User: The target is an Hfq-related domain-containing protein from Acidobacteriota: MGMGKRAAPPEQTNAENFYYQKQMQSRTPMVIVLRDGEEVHGIIEWYDKQCIKVNRENGEANLMIYKPAIKYMYKEGEGS

The starting nanobody, numbered sequentially along the chain: QVQLQESGGGLVQAGGSLRLSCAASGTTLSDKAMGWYRQAPGKERELVASISSFGLTDYADSVKGRFTISRDNAKNTVYLQMNSLKPEDTAVYYCAVGPVFYARYEDAYDYWGQGTQVTVSS

Predicted structure:
């Protein structure tokens, strides 16, 4: 009778997108750790499927980072 | 050839309402960020409202509670509902689209409309 009323939950969530959107909306300073160990400090300006654009301060170039180069990221100050 | 066509501007009395529309051709908006910017004479262009590909909205503090951005992906169109208009809202309003899911900075937008004048009389 109600068959087909409820779709199964999606196999994929959008948790990555929600994380980016949350940090970008508040303009959270981020630490992005690359797979070679380089740390990038900045605010995420935009992102798409493949890339994250990060604005940096102190005369450093802004970076478009390809997501496969990223090891992990976190909010600046969370480790202190 | 991406094109953005703005409409709905005009002259309105303070306290009134306008609804701006921005119809896109040459691209599909459903996976893109859209924004409305405005520029008053002698001032820098400023963000009014933006909407991510997932529907997350941002507003300038000066318009929060009065303006609402929305999108209709089936019509490939983004809207700006402007209520309780003030003389300070007088400006040319520009629609913009970026090939990104979400943008917090103007330089993420690659295509811009020609602008529509909004004039709010006191």
């Amino acid at each position: 009778m109600g068959m087909g009323k409820r779709a199964a939950p999606p196999e994929q969530t959008n948790a990555e997108n929600f994380y980016y959107q949350k940090q970008m909306q508040s303009r959270t300073p981020m630490v992005i750790v690359l797979r070679d160990g380089e740390e990038v400090h900045g605010i995420i300006e935009w992102y798409d499927k493949q890339c994250i654009k990060v604005n940096r301060e102190n005369g450093e170039a802004n970076l478009m980072i390809y997501k496969p180069a990223i090891k992990y990221m976190y909010k600046e100050g969370e480790g202190s | 050839q991406v094109q953005l066509q703005e409409s709905g501007g005009g002259l309105v009395q303070a306290g009134g309402s306008l609804r701006l529309s921005c119809a896109a051709s040459g691209t599909t908006l459903s996976d893109k960020a859209m924004g409305w910017y405005r520029q008053a004479p002698g001032k820098e262009r400023e963000l009014v409202a933006s909407i991510s590909s997932f529907g997350l909205t941002d507003y300038a503090d000066s318009v929060k509670g009065r303006f609402t951005i929305s999108r209709d992906n089936a019509k490939n169109t983004v809207y700006l509902q402007m209520n309780s208009l003030k003389p300070e809202d007088t400006a040319v309003y520009y629609c913009a689209v970026g090939p990104v899911f979400y943008a917090r900075y103007e330089d993420a937008y690659d295509y811009w409309g020609q602008g529509t004048q909004v004039t709010v009389s006191s």

Reply: The structures and binding outcomes here are all computed, and none is measured.

User: Does P99K weaken binding?

Reply: Yes, it is predicted to weaken binding greatly. The binder's Pro99, in CDR3, only grazes the target's Asp48, yet with lysine there the binder has no reliable modelled position on the target. So slight a contact doesn't explain the loss. Proline restricts the backbone, and it may hold CDR3 in shape.

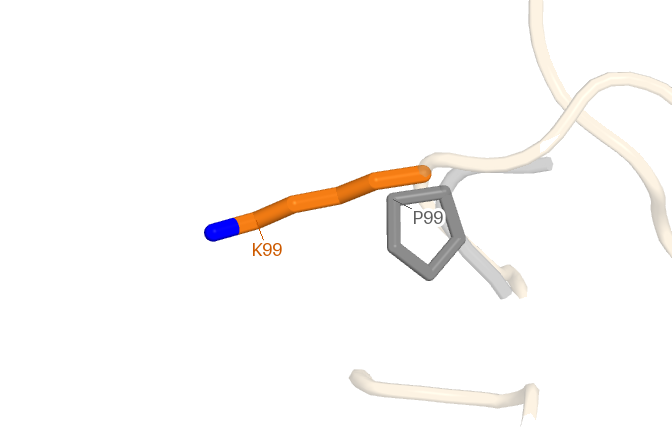
P99K, with no target residue near enough to draw; close-ups show the old side chain in gray, the new in orange and target residues in blue. Dashes in these pictures mark polar contacts in a single prediction; the description keeps to bonds found in a majority of the models.

User: If we make R104I, do we lose affinity?

Reply: No, we are predicted to gain it. Arg104 in CDR3 hydrogen-bonds to the backbone of the target's Met24 and Gln25, but brings its positive charge close to the target's Arg27. Isoleucine gives up those bonds, rests against Met24, Arg27 and Glu45, and keeps the backbone hydrogen bond with Glu45. Removing the repulsion while covering the nonpolar parts of these side chains probably outweighs the lost bonds. This becomes the best design so far.

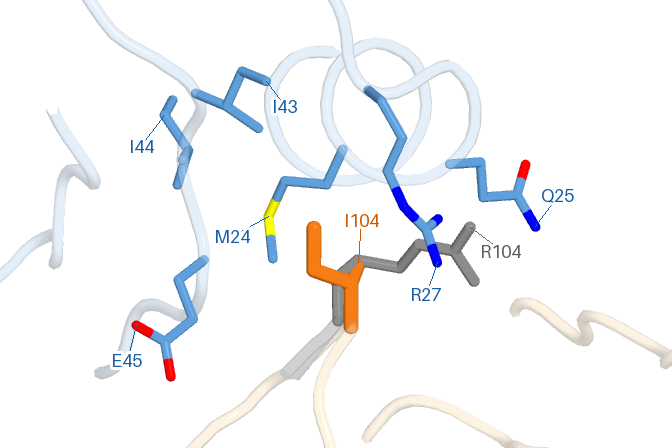
R104I beside the target's Met24, Gln25, Arg27 and Glu45.

User: Would F54Y leave the binder binding any differently from the best design so far?

Reply: No, predicted binding is essentially the same. Phe54 in CDR2 lies against Asn17 on the target's helix, and tyrosine keeps that contact while adding a hydrogen bond to it. Elsewhere, the binder's Asp58 regains a hydrogen bond to the target's Gln25, and its Ser52 loses one to Gln21. These changes may roughly cancel. Phe54 stays.

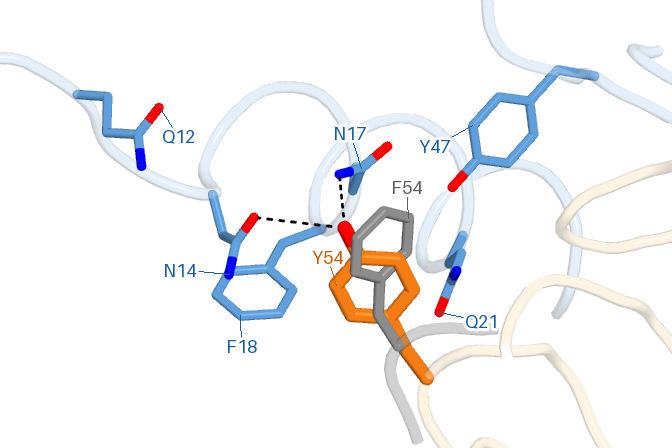
F54Y with the target's Asn14, Asn17, Phe18 and Gln21.

User: What does I104F do to binding?

Reply: It weakens predicted binding sharply. Ile104 fits among the target's Met24, Arg27 and Glu45, whereas the phenylalanine variant cannot be placed on the target with confidence. Both residues are hydrophobic, so shape is the likely problem: a broad, rigid ring may not fit where a branched or flexible chain does. We keep Ile104.

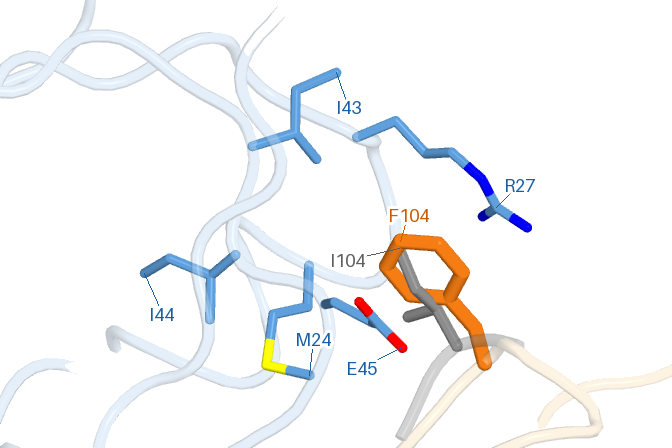
I104F near the target's Met24, Arg27 and Glu45.

User: Should I worry about what D58W does to binding?

Reply: Yes, binding is predicted to worsen. Asp58 in CDR2 touches the target's Gln25, and so does tryptophan, but the binder's nearby Leu56 loses its own contact with Gln25. A contact gained between the binder's Tyr105 and the target's Asn55 does not compensate. A small polar residue may suit the glutamine better than a large ring. Asp58 stays.

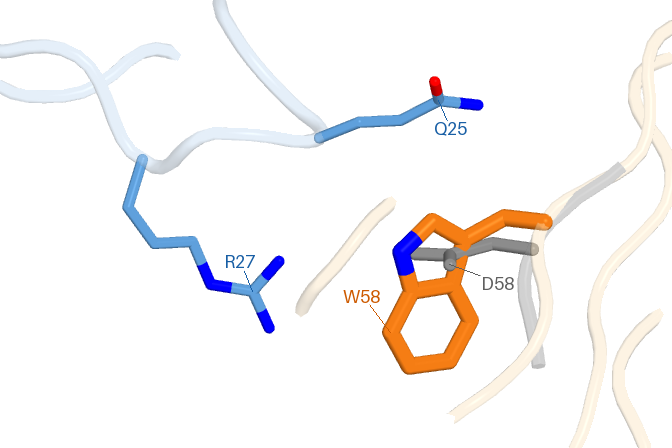
D58W with the target's Gln25 and Arg27.

User: Describe how the Y105T variant binds compared with the best design so far.

Reply: It is predicted to bind more tightly. Tyr105 in CDR3 sits against Glu45 on the target's strand, and threonine does the same. No contact is gained, and the binder's Asp58 slips off the target's Gln25, so the contacts don't explain the improvement. A compact, uncharged residue that favors an extended backbone may simply fit better here. The best design so far now carries R104I+Y105T.

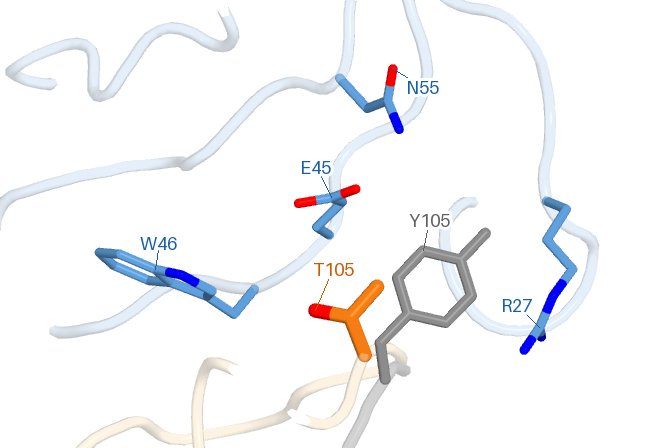
Y105T near the target's Arg27, Glu45, Trp46 and Asn55.

User: Does Y102V weaken binding?

Reply: Yes, drastically, according to the prediction. Tyr102 in CDR3 bridges two parts of the target: it touches Gln21, Met24 and Gln25 on the helix and Tyr47 on the strand, and it also shares a backbone hydrogen bond with Tyr47. With valine, no dependable complex emerges. Valine is probably too short to span that surface, and Tyr102 is retained.

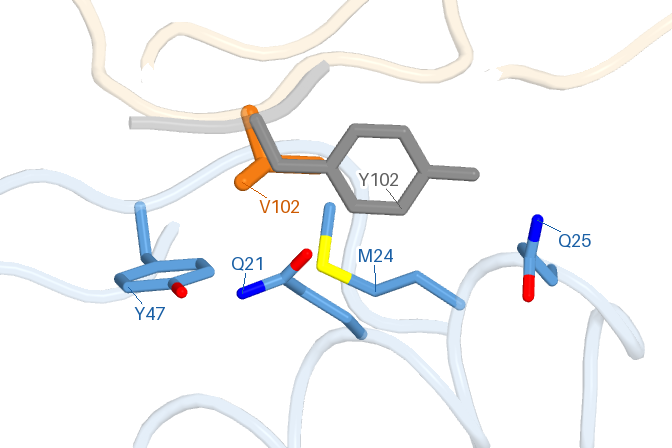
Y102V among the target's Gln21, Met24, Gln25 and Tyr47.

User: If we make Y102I, do we lose affinity?

Reply: Yes, predicted affinity falls steeply. Isoleucine is a little larger than valine, but the binder's placement is again uncertain. Hydrophobicity alone seems insufficient between the target's helix and Tyr47, where tyrosine offers a flat ring, longer reach and a polar tip. Tyr102 stays.

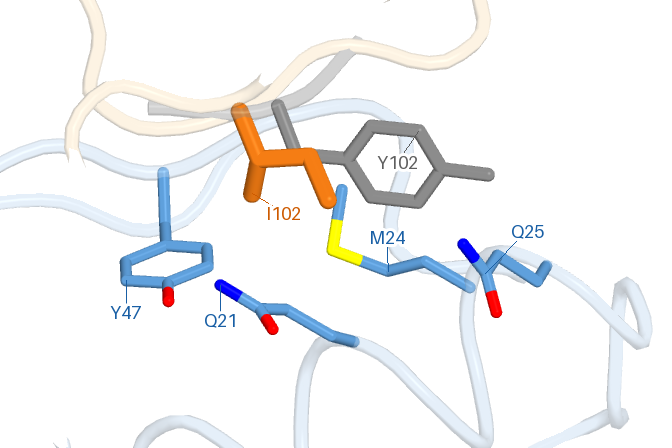
Y102I with the target's Gln21, Met24, Gln25 and Tyr47.

User: Would T105H leave the binder binding any differently?

Reply: Yes, more weakly in the prediction. Histidine touches the target's Glu45 just as threonine does, so the contacts offer no clear reason. Both rings tried here, tyrosine and histidine, fare worse than threonine, which suggests that extra bulk is unhelpful. We keep Thr105.

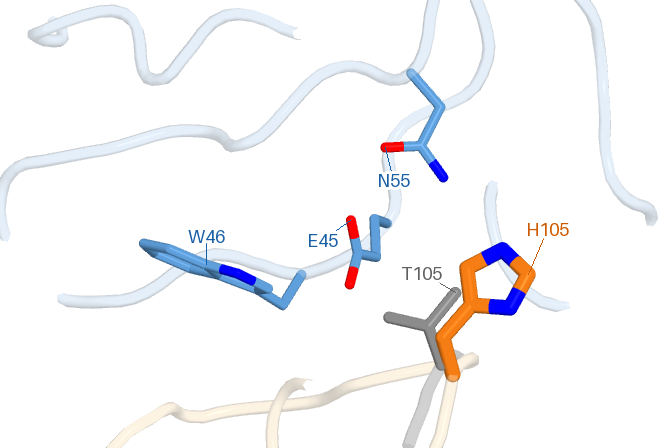
T105H beside the target's Glu45, Trp46 and Asn55.

User: What does T105D do to binding?

Reply: It lowers predicted affinity. Aspartate keeps threonine's contact with the target's Glu45 and forms a salt bridge with Arg27, but it also puts a negative charge beside the negative Glu45. The binder's Val100 loses contact with the target's Asp48 as well. The repulsion plausibly costs more than the salt bridge returns, so small size is not enough. Thr105 remains.

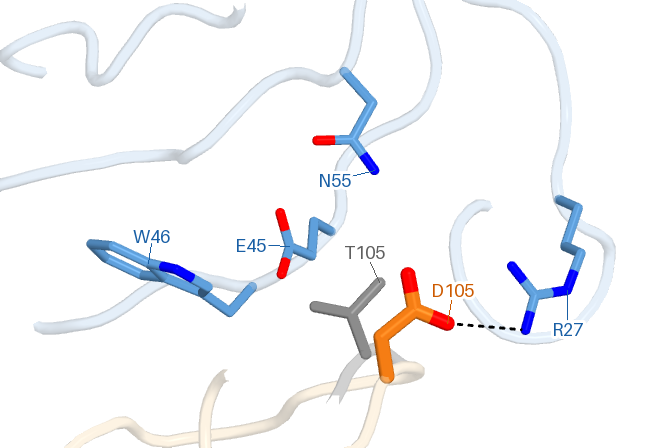
T105D with the target's Arg27, Glu45, Trp46 and Asn55.

User: Is F101R a worry for binding?

Reply: Yes, binding is predicted to be much worse. Phe101 in CDR3 lies across the target's Tyr47, Asp48 and Lys49 and makes a backbone hydrogen bond with Tyr47. Arginine keeps these contacts but brings positive charge near the target's Lys67. The binder's Leu56 and Val100 also lose touch with Gln25 and Asp48, respectively. Repulsion and the missing aromatic face may both contribute, and the substitution is dropped.

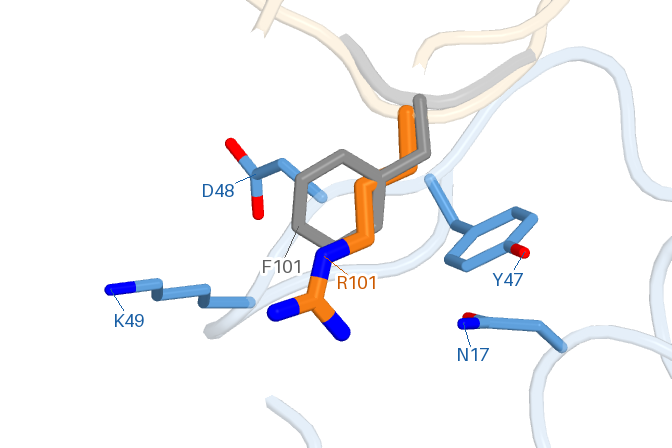
F101R near the target's Tyr47, Asp48 and Lys49.

User: Describe how the S52L variant binds compared with the best design so far.

Reply: It is expected to bind far more weakly. Ser52 in CDR2 hydrogen-bonds to the target's Gln21, and with leucine the modelling finds no convincing bound arrangement. The F54Y variant loses that same bond with no net harm, so crowding by the larger side chain seems the likelier cause. Leucine is not carried forward.

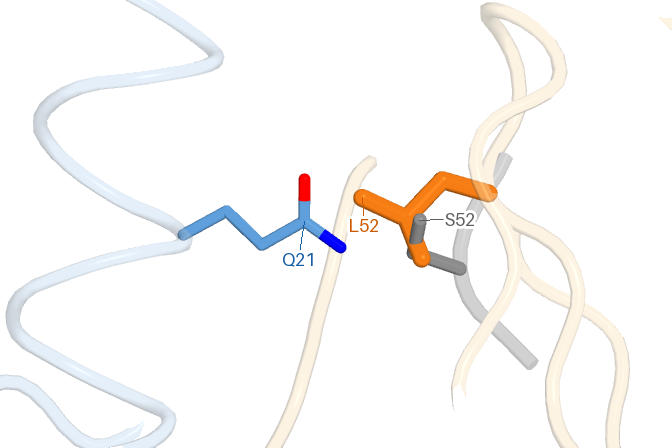
S52L beside the target's Gln21.

User: Does S52Y+F101Y weaken binding?

Reply: Yes, it is predicted to. Tyr52 loses serine's bond to the target's Gln21 and finds no lasting contact. Tyr101 keeps phenylalanine's contacts and also reaches the target's Gln12. The binder's Tyr102 gains a hydrogen bond to Gln25, but its Leu56 and Thr57 lose their hold on that residue, and Val100 leaves Asp48. Bulk at position 52 may disturb CDR2, though this variant cannot separate the two substitutions. The pair is set aside.

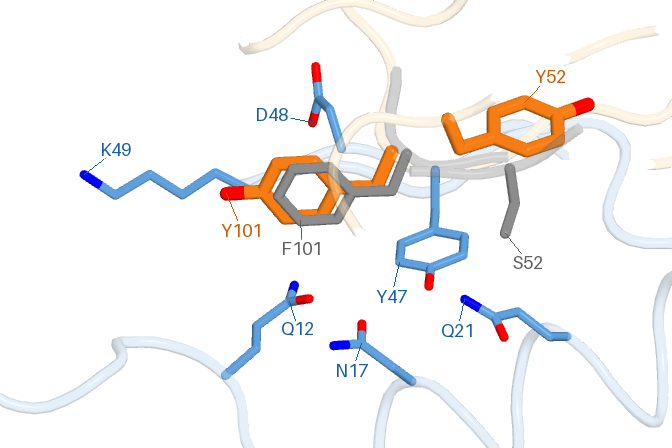
S52Y+F101Y with the target's Gln12, Gln21, Tyr47, Asp48 and Lys49.

User: If we make A108I, do we lose affinity?

Reply: No, predicted affinity holds about level. Ala108 in CDR3 rests on the target's Trp46, as does isoleucine. The binder's Thr105 gains a hydrogen bond to Glu45, while its Tyr102 loses contact with Gln25. There seems to be room for a larger hydrophobic residue but no reward for it, so Ala108 stays.

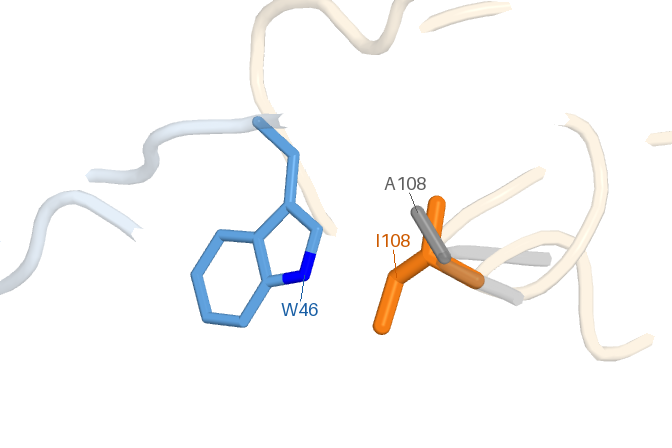
A108I beside the target's Trp46.

User: Would D58I leave the binder binding any differently?

Reply: Yes, far more weakly in the prediction. In the best design so far, Asp58 hydrogen-bonds to the target's Gln25. Isoleucine can only lean against it, and the binder's Val100 also loses its contact with Asp48. Together with D58W, this suggests a preference for a polar side chain. Because Asp58's bond comes and goes between variants, though, it may not account for so large a drop. We keep Asp58.

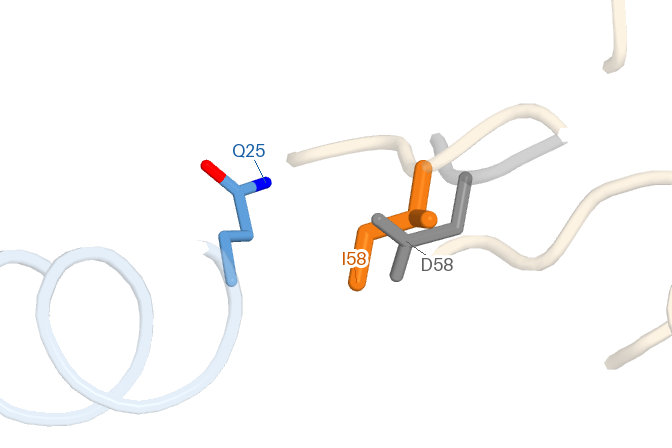
D58I beside the target's Gln25.

User: What does A103L+A108D do to binding?

Reply: It weakens predicted binding severely. In CDR3, Ala103 just brushes the target's Met24, Glu45 and Trp46, while Ala108 sits on Trp46. With both replaced, the binder has no well-defined place on the target. Leucine could crowd the strand, and aspartate could put a charge against the tryptophan ring, but either or both may be responsible. Both alanines stay.

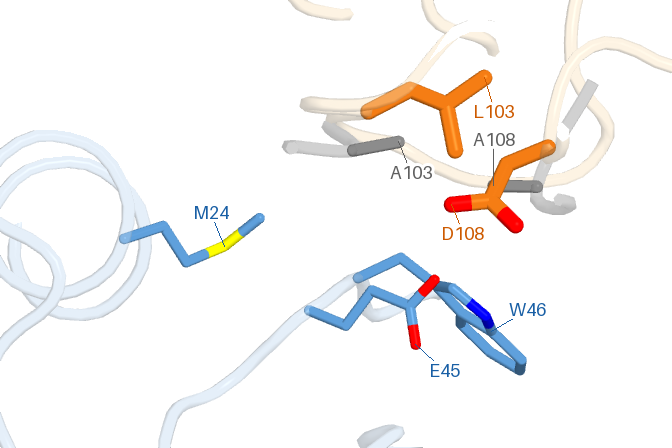
A103L+A108D near the target's Met24, Glu45 and Trp46.

User: Should I worry about what S52P+F101Y does to binding?

Reply: No, it is predicted to enhance it. Pro52 rests against the target's Gln21 in place of serine's hydrogen bond, and Tyr101 preserves phenylalanine's contacts. CDR2 settles differently on the helix: the backbones of the binder's Phe54 and Leu56 now hydrogen-bond to Gln21. Leu56 trades side-chain contacts with Gln21 and Gln25 for one with the target's Phe18, and Thr57 loses its backbone bond to Gln25.

Compared with S52Y+F101Y, this shows that proline suits position 52 better than tyrosine does, perhaps because it is compact and stiffens the loop. Neither substitution is tried alone, so the gain belongs to the pair, which joins the best design so far.

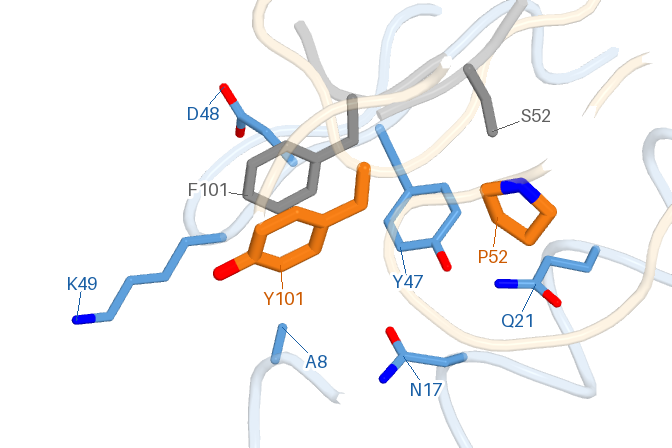
S52P+F101Y with the target's Asn17, Gln21, Tyr47, Asp48 and Lys49.

User: Describe how the I104V variant binds compared with the best design so far.

Reply: It is predicted to bind more weakly. Valine keeps the contacts with the target's Met24 and Glu45, including the backbone bond to Glu45. However, it loses both the side-chain contact and the backbone hydrogen bond that Ile104 makes with Arg27. One carbon shorter, it seems to underfill the site. Ile104 stays.

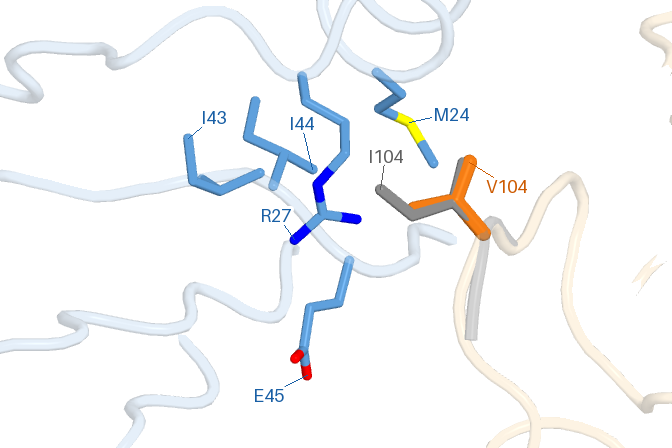
I104V among the target's Met24, Arg27 and Glu45.

User: Which design is best overall, and what does this target want from a binder?

Reply: The best carries S52P+F101Y+R104I+Y105T. It has a confidently modelled interface and is predicted to bind far better than the starting nanobody.

Its sequence is: QVQLQESGGGLVQAGGSLRLSCAASGTTLSDKAMGWYRQAPGKERELVASIPSFGLTDYADSVKGRFTISRDNAKNTVYLQMNSLKPEDTAVYYCAVGPVYYAITEDAYDYWGQGTQVTVSS

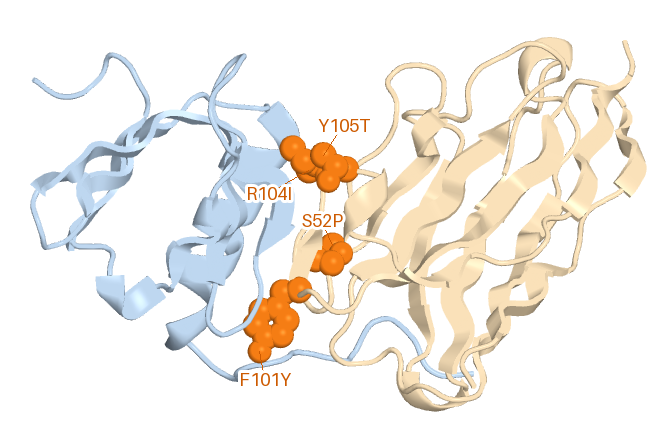
The whole final complex, with the target in pale blue, the binder in pale orange and side chains that differ from the start as orange spheres.

The predictions favor a CDR3 that pairs with the target's strand through backbone hydrogen bonds, from binder positions 101 and 102 to Tyr47 and from 104 to Glu45. They favor an aromatic residue at 101, tyrosine at 102 to bridge strand and helix, and isoleucine at 104, where valine seems too small and phenylalanine too bulky. Compact, neutral threonine does best at 105. Proline is worth keeping at 99, and alanine or isoleucine serves at 108 against the target's Trp46.

On the target's helix, they favor a CDR2 with a compact residue at 52, best as proline paired with Tyr101. Phe54 and Leu56 cover the target's Phe18 and bond through their backbones to Gln21, while polar Asp58 sits by Gln25.

They disfavor bulk at binder position 52, hydrophobic replacements at 58, branched aliphatic residues at 102, and the A103L+A108D pair. They also disfavor like charges placed near the target's Arg27, Glu45 or Lys67, even when the same side chain makes hydrogen bonds or a salt bridge.